A helical minibinder against an Amycolatopsis STAS domain protein

Our target is a STAS domain-containing protein from Amycolatopsis, and the sequence we use may be just one domain of it. The site is a mostly hydrophobic surface formed by helices and neighbouring loops, with some charged side chains among them.

Here is the target: MLPGQRVPGEKPDLAVSTCRRKDGVLILTAVGEIDAATVGRFRTELSGACVKGRHVILDLSGVGFLSCAGLQALEEANAASPRFSVIVKTALVSRILDVSGVGADLDVRWDVEDVML

And here is the starting minibinder, 85 residues long: SKEELKRIDEELHKILKKSVADLGIAIKRAKKAGASKKDLRKLRSILKKARKTLPKIKKNLGTDAAYVQSGQVYSLKKQAEDILN

Backbone model:
């Protein structure tokens, strides 16, 4: 909840991109930090992807930090989408999901290719 | 490895410490913005518990105790954010 303030000259701290896999699965890829300054955009992109009951993969392999609000956004997406999988490759994000308890309810995978219709 | 988990937990502890400090700032802002006495009492209790837990995590990095204590801090932060929103 605490907003972060961007200062002039600060590097972009979150990029979110979308692509569609041949089988119709929507893949969101996030790169950077999901913190007070970026979580609003993250939540908006994720909720937009999860409308209409789409099968969604969220790729967090390029994410270095995930705030409490970011964890809440994952829980919301998991509740909203009939199939929601999360790609995690970093030890820190994996640990965050584990200690927070959020990961127990998520379909956490190592690679996008591990997610089949 | 044990040493790798301790390093990961040390980084997580820094993140949690910053998050708890930010909660302290948010409570002061909420008070100035006219938050109810009931809400402020709950928020301050949460902050006190979180502040007491942080040094325990630091003492127990890489252990099952740190795992539990870190989860407690995340739960407290979620409770606080629910009140502030």

All the structures and binding effects that follow are computed, and none is measured.

The binder meets the site with its first and third helices. The first lies against the target's Phe65, Leu92 and Arg95, while the third covers the target's Cys68, Leu71 and Val99. Each step builds on the best design so far and is compared with it.

We begin with Lys77Gln, in the binder's third helix, and predicted affinity rises. Both side chains rest against the target's Cys68, so the contacts alone do not explain the gain. Perhaps a neutral amide is easier to tuck against this uncharged spot than a positive charge. We keep Gln77.

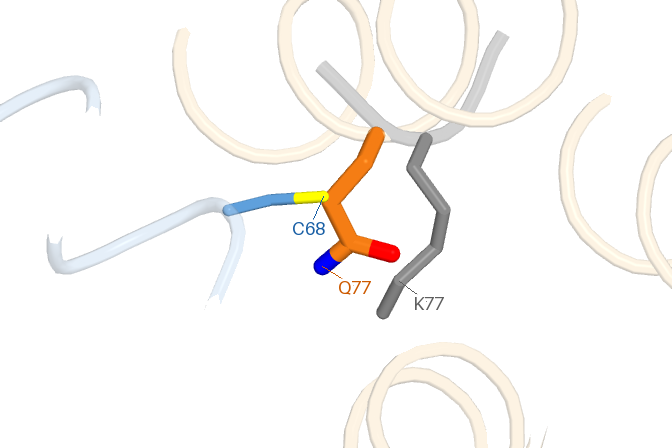
Lys77Gln beside the target's Cys68, with the old side chain in gray, the new one in orange and target residues in blue. Only one of the repeated predictions is pictured each time, with dashes for its possible hydrogen bonds; the discussion ignores those that don't recur across predictions.

Next comes Ile8Phe, in the first helix, which comes out far behind in the prediction. Isoleucine nestles among the target's Ala91, Leu92 and Arg95. With phenylalanine, the binder cannot be placed reliably, so we have no new contacts to interpret. A plausible reading is that the large, rigid ring does not fit where isoleucine does. Ile8 stays.

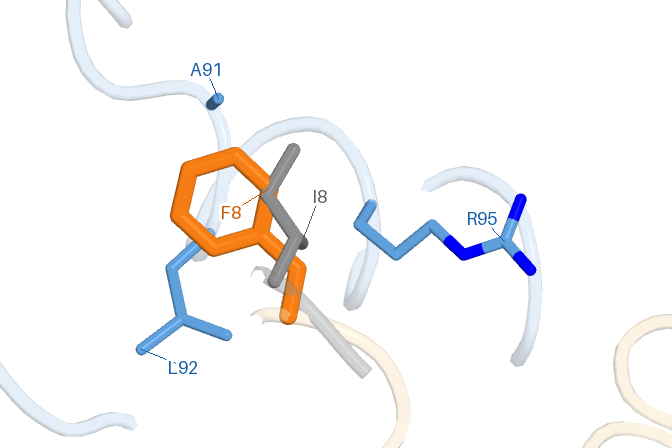
Ile8Phe, shown with the target's Ala91, Leu92 and Arg95.

Now we pair Ile15Met in the first helix with Glu81Leu in the third, and together they are predicted to strengthen binding. Methionine keeps isoleucine's contact with the target's Phe65 but gives up Leu92. At position 81, glutamate only grazes the target's Cys68 and Gln72, whereas leucine settles against both and against Ala69. A hydrophobic side chain should suit that cysteine and alanine, although we cannot divide the credit between the mutations. Both go forward.

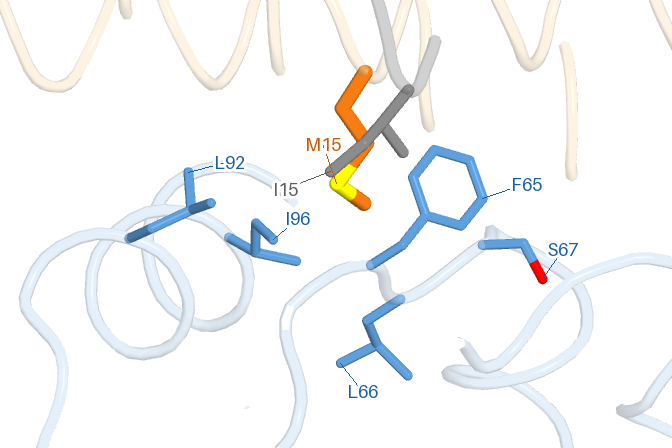
Ile15Met, with the target's Phe65, Leu66, Ser67, Leu92 and Ile96.

With Ala26Met, further along the first helix, predicted affinity is essentially unchanged. Neither residue makes a lasting contact with the target, so the longer side chain seems to have nothing to hold. We stay with alanine.

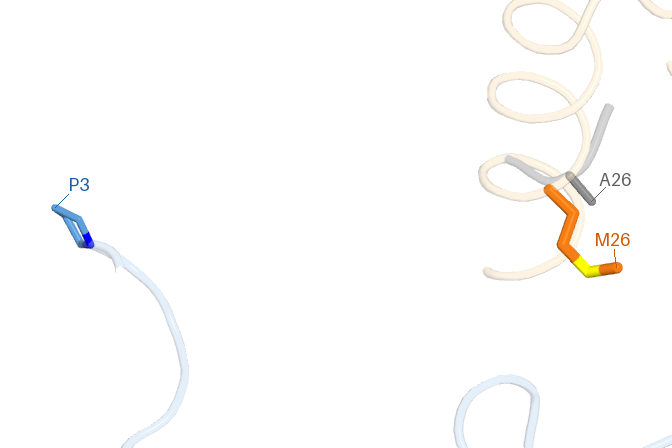
Ala26Met, shown with the target's Pro3.

Met15Val and Ile25Phe, both in the first helix, give a design that is superior by the score. Valine, branched like the original isoleucine, touches the target's Phe65 and recovers Leu92. Position 25 has no steady partner on either side of this comparison, though later models of the designs carrying Phe25 place its ring against the target's Pro3. The recovered contact may help, but neither mutation is tested alone. We carry both forward.

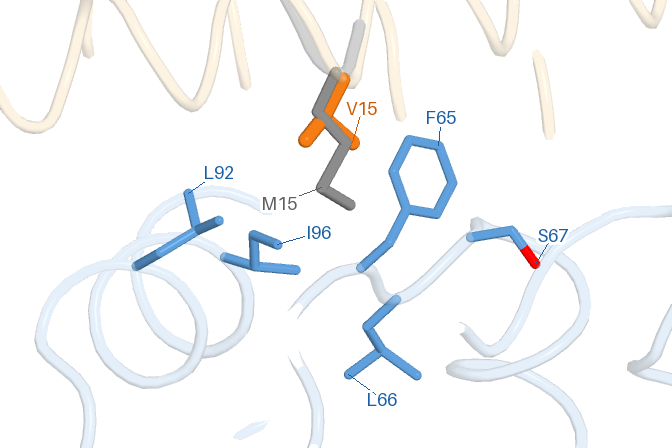
Met15Val, with the target's Phe65, Leu66, Ser67, Leu92 and Ile96.

Staying at position 15, we try Val15Lys, and the predicted effect is positive. Lysine lets go of the target's Leu92, still leans on Phe65, and forms a salt bridge with Glu33. Its hydrocarbon stem can lie along an aromatic ring while its charged tip reaches an acid, which probably explains the gain. The neighbours adjust too. The binder's Leu12 moves from the target's Val99 to Leu92 and Ile96, and the binder's Ser19 meets Phe65 as its Lys18 leaves that ring. Lys15 joins the best design so far.

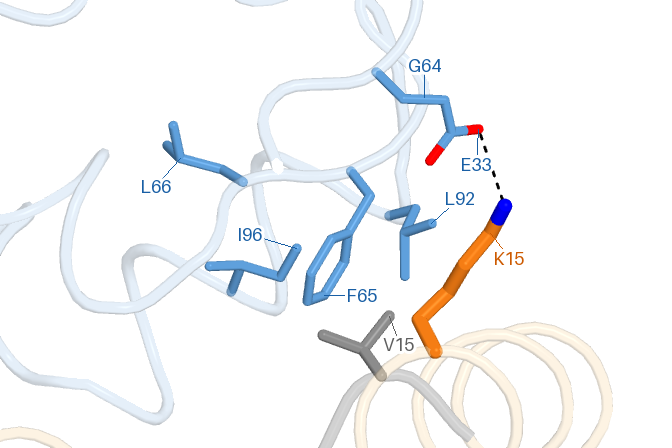
Val15Lys among target residues including Glu33, Phe65, Leu92 and Ile96.

One helical turn away, Glu11Ile comes out level in the prediction. Both side chains lie against the target's Leu92, and the binder's Leu16 picks up a contact with Phe65. You might expect isoleucine to be the better partner for a leucine, but the carbon portion of glutamate may already do what is needed. Glu11 remains.

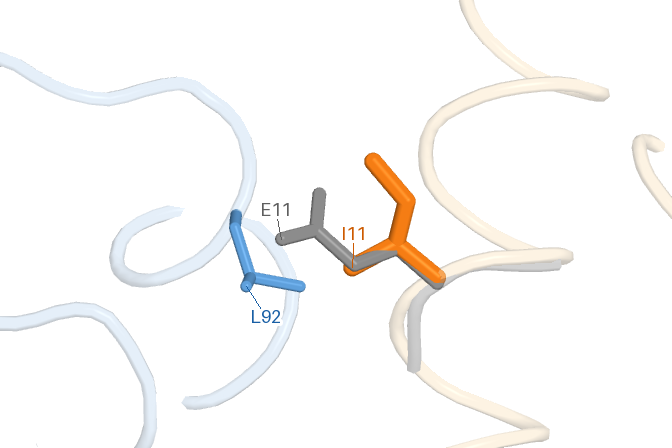
Glu11Ile beside the target's Leu92.

When we combine Leu5Ile and Lys15Leu in the first helix, predicted affinity falls. Leu5 sits against the target's Arg95, which isoleucine hardly reaches. Leucine at 15 retains the target's Phe65 but cannot pair with Glu33, and the binder's Tyr74 also loses touch with the target's Ser67. Losing the salt bridge is a reasonable explanation, though the looser fit at position 5 may contribute. We keep neither mutation.

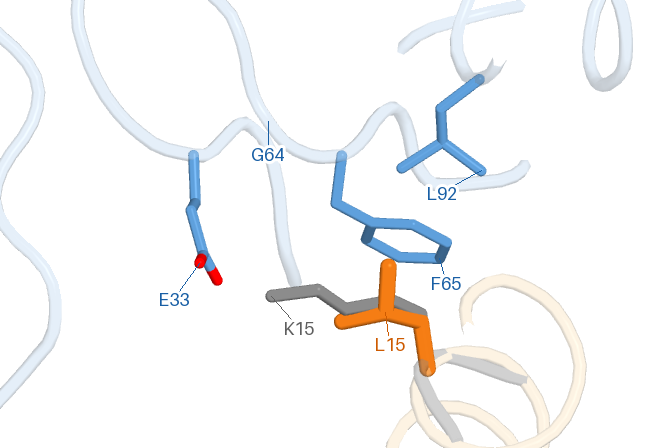
Lys15Leu, with the target's Glu33, Gly64, Phe65 and Leu92.

Phe25Lys in the first helix, together with Asp39Ser in the second, leaves predicted binding about where it was. Lysine gives up the ring's contact with the target's Pro3, and position 39 has no stable partner as either residue. This suggests that the proline contact is worth little. The best design so far is unchanged.

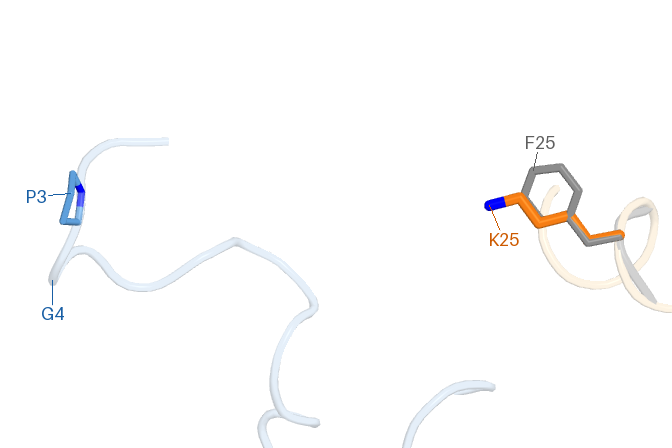
Phe25Lys, shown with the target's Pro3 and Gly4.

Back on the third helix, Ser70Lys is predicted to weaken binding greatly. Serine and lysine both touch the target's Val99, and the differences appear elsewhere. The binder's Tyr74 loses its hydrogen bond to the backbone of the target's Leu66, along with its contact with Ser67, and the binder's Ser19 comes away from Phe65. A new hydrogen bond from the binder's Asp82 to the target's Gln72 does not compensate. The long, charged side chain probably crowds a close approach and changes how the binder sits. We retain Ser70.

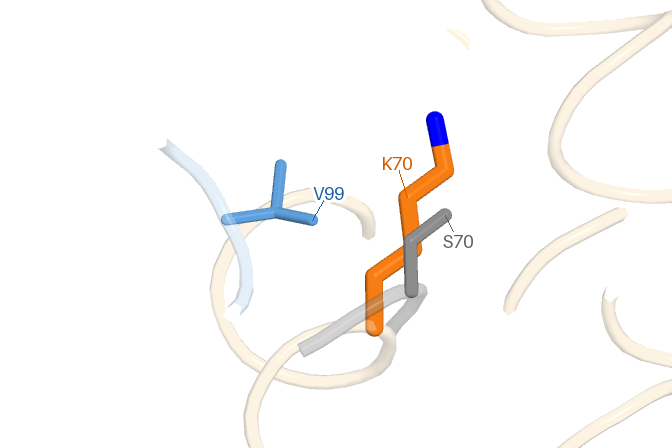
Ser70Lys beside the target's Val99.

For Leu81Met, the predicted effect is neutral. In the best design so far, leucine covers the target's Cys68 and Ala69. Methionine covers both and reaches Gln72 as well. Either hydrophobic side chain appears adequate at this end of the third helix, and leucine stays.

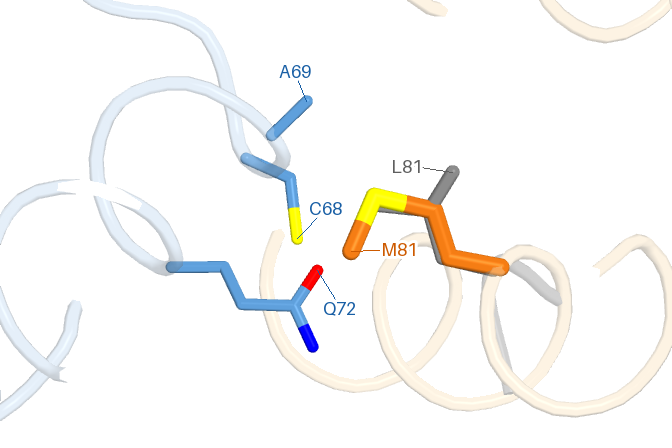
Leu81Met, with the target's Cys68, Ala69 and Gln72.

Tyr67Phe and Asp82Glu, toward opposite ends of the third helix, roughly tie with the best design so far in the prediction. Phenylalanine preserves tyrosine's contacts with the target's Arg95, Asp98 and Val99, but without a hydroxyl it loses the hydrogen bond to the Asp98 backbone. Aspartate at 82 only brushes the target's Gln72, and glutamate finds no regular partner. The hydrogen bond therefore looks dispensable, at least in this pairing. Neither mutation is adopted.

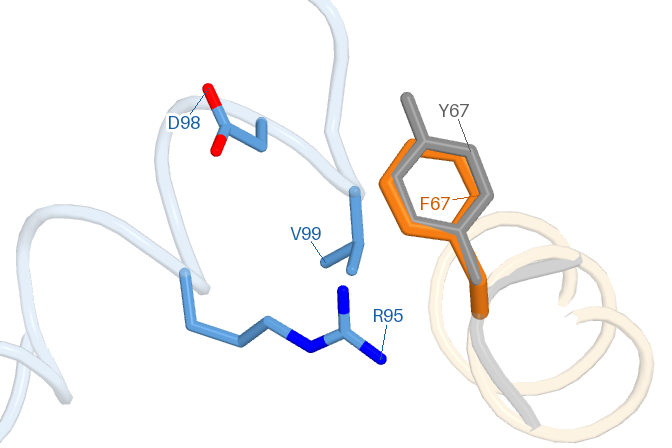
Tyr67Phe, with the target's Arg95, Asp98 and Val99.

We then try Phe25Lys with Tyr67Lys, and predicted affinity holds steady. Position 25 again loses the target's Pro3. Lysine at 67 gives up the target's Arg95 and the backbone hydrogen bond, but stays against Val99 and forms a salt bridge with Asp98. The charge pair may make up for what the ring provided. We keep Phe25 and Tyr67.

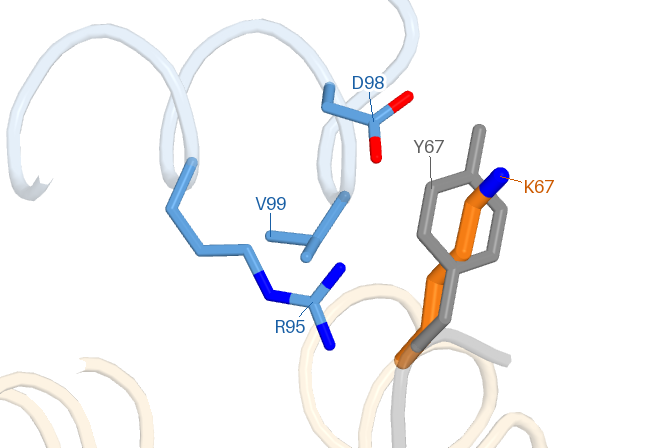
Tyr67Lys, with the target's Arg95, Asp98 and Val99.

In the middle of the third helix, Tyr74Phe is about equal by the score. Removing the hydroxyl costs the hydrogen bond to the target's Leu66 backbone and the contact with Ser67. The ring remains among the target's Cys68, Leu71, Ile96, Val99 and Ser100, and that largely hydrophobic fit is probably what counts. It also suggests that the loss of this same hydrogen bond cannot by itself explain the result for Ser70Lys. Tyr74 is retained.

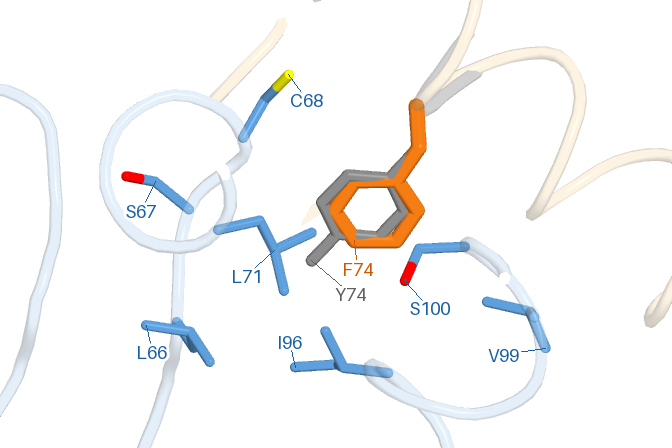
Tyr74Phe among the target's Leu66, Ser67, Cys68, Leu71, Ile96, Val99 and Ser100.

With Lys15Ala and Leu81Ala, one on each contacting helix, predicted affinity falls sharply. Alanine at 15 still touches the target's Phe65 but has no charge for Glu33. Alanine at 81 leaves the target's Cys68 and Ala69 and merely skims Gln72. Elsewhere, the binder's Leu12 slips from the target's Ile96 to Val99, its Ser19 leaves Phe65, and its Tyr74 loses the backbone hydrogen bond. Shortening both side chains seems to loosen the interface broadly, though we cannot say which costs more. Both mutations are set aside.

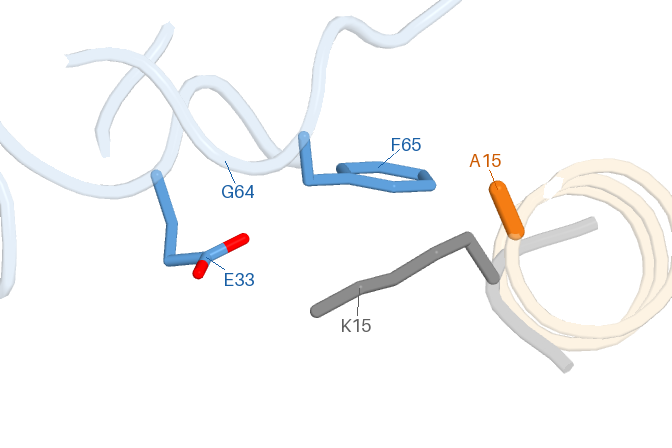
Lys15Ala, with the target's Glu33, Gly64 and Phe65.

Glu11Ala combined with Tyr67Lys makes no appreciable difference to predicted binding. Alanine scarcely reaches the target's Leu92, where glutamate rests. Lysine at 67 again exchanges tyrosine's Arg95 contact and backbone hydrogen bond for a salt bridge with the target's Asp98, while keeping Val99. This agrees with the earlier signs that both positions are tolerant. We take neither mutation forward.

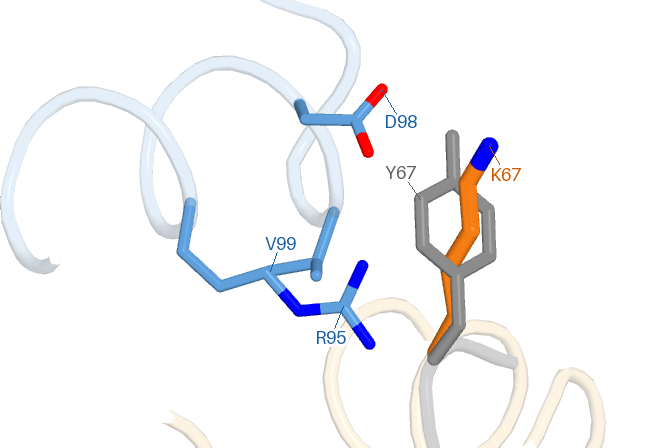
Tyr67Lys, drawn alongside the target's Arg95, Asp98 and Val99.

Lys78Leu, in the third helix, comes out even in the prediction. Lysine pairs with the target's Glu75 in the starting design, but by now it makes only glancing contact with Cys68 and Gln72. Leucine sits more firmly on Cys68, perhaps to little effect because the binder's Tyr74, Gln77 and Leu81 already surround it. Lys78 stays.

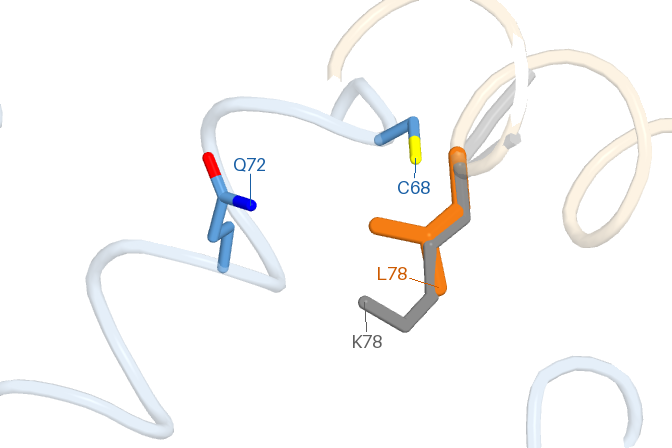
Lys78Leu, with the target's Cys68 and Gln72.

The best design overall is therefore the one we reached with Val15Lys. It differs from the start by Ile15Lys, Ile25Phe, Lys77Gln and Glu81Leu, comes out far ahead of it in the prediction, and has a confidently modelled interface.

Here is its sequence: SKEELKRIDEELHKKLKKSVADLGFAIKRAKKAGASKKDLRKLRSILKKARKTLPKIKKNLGTDAAYVQSGQVYSLQKQALDILN

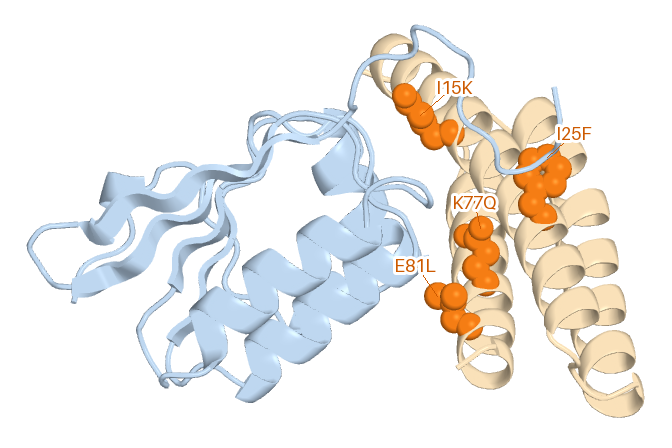
The whole final complex, with the target in pale blue, the binder in pale orange and the side chains that differ from the start as orange spheres.

So what does this target want from a binder? On the binder's first helix, the predictions favor isoleucine over a bulky ring at position 8, against the target's Ala91, Leu92 and Arg95. At position 15 they favor lysine, which can lie on the target's Phe65 while pairing with Glu33. The binder's Leu5 and Leu12 add hydrophobic contact, and its Asp9 forms a salt bridge with the target's Arg95, although no step isolates their contributions.

On the third helix, the predictions favor a small residue, serine, at position 70 opposite the target's Val99, and neutral glutamine over lysine at 77. An aromatic ring at 74 fills the hydrophobic heart of the site, with tyrosine and phenylalanine doing about equally well. Leucine or methionine at 81 covers the target's Cys68 and Ala69. Binder positions 11, 25, 26, 39, 67, 78 and 82 appear to tolerate the alternatives tried, and added contact there need not raise predicted affinity.

What the predictions disfavor is phenylalanine at 8, lysine at 70, and giving up the charge at 15 while also loosening the contact at 5 or 81. The design they prefer keeps both helices snug against the hydrophobic surface, with a positive charge within reach of the target's Glu33.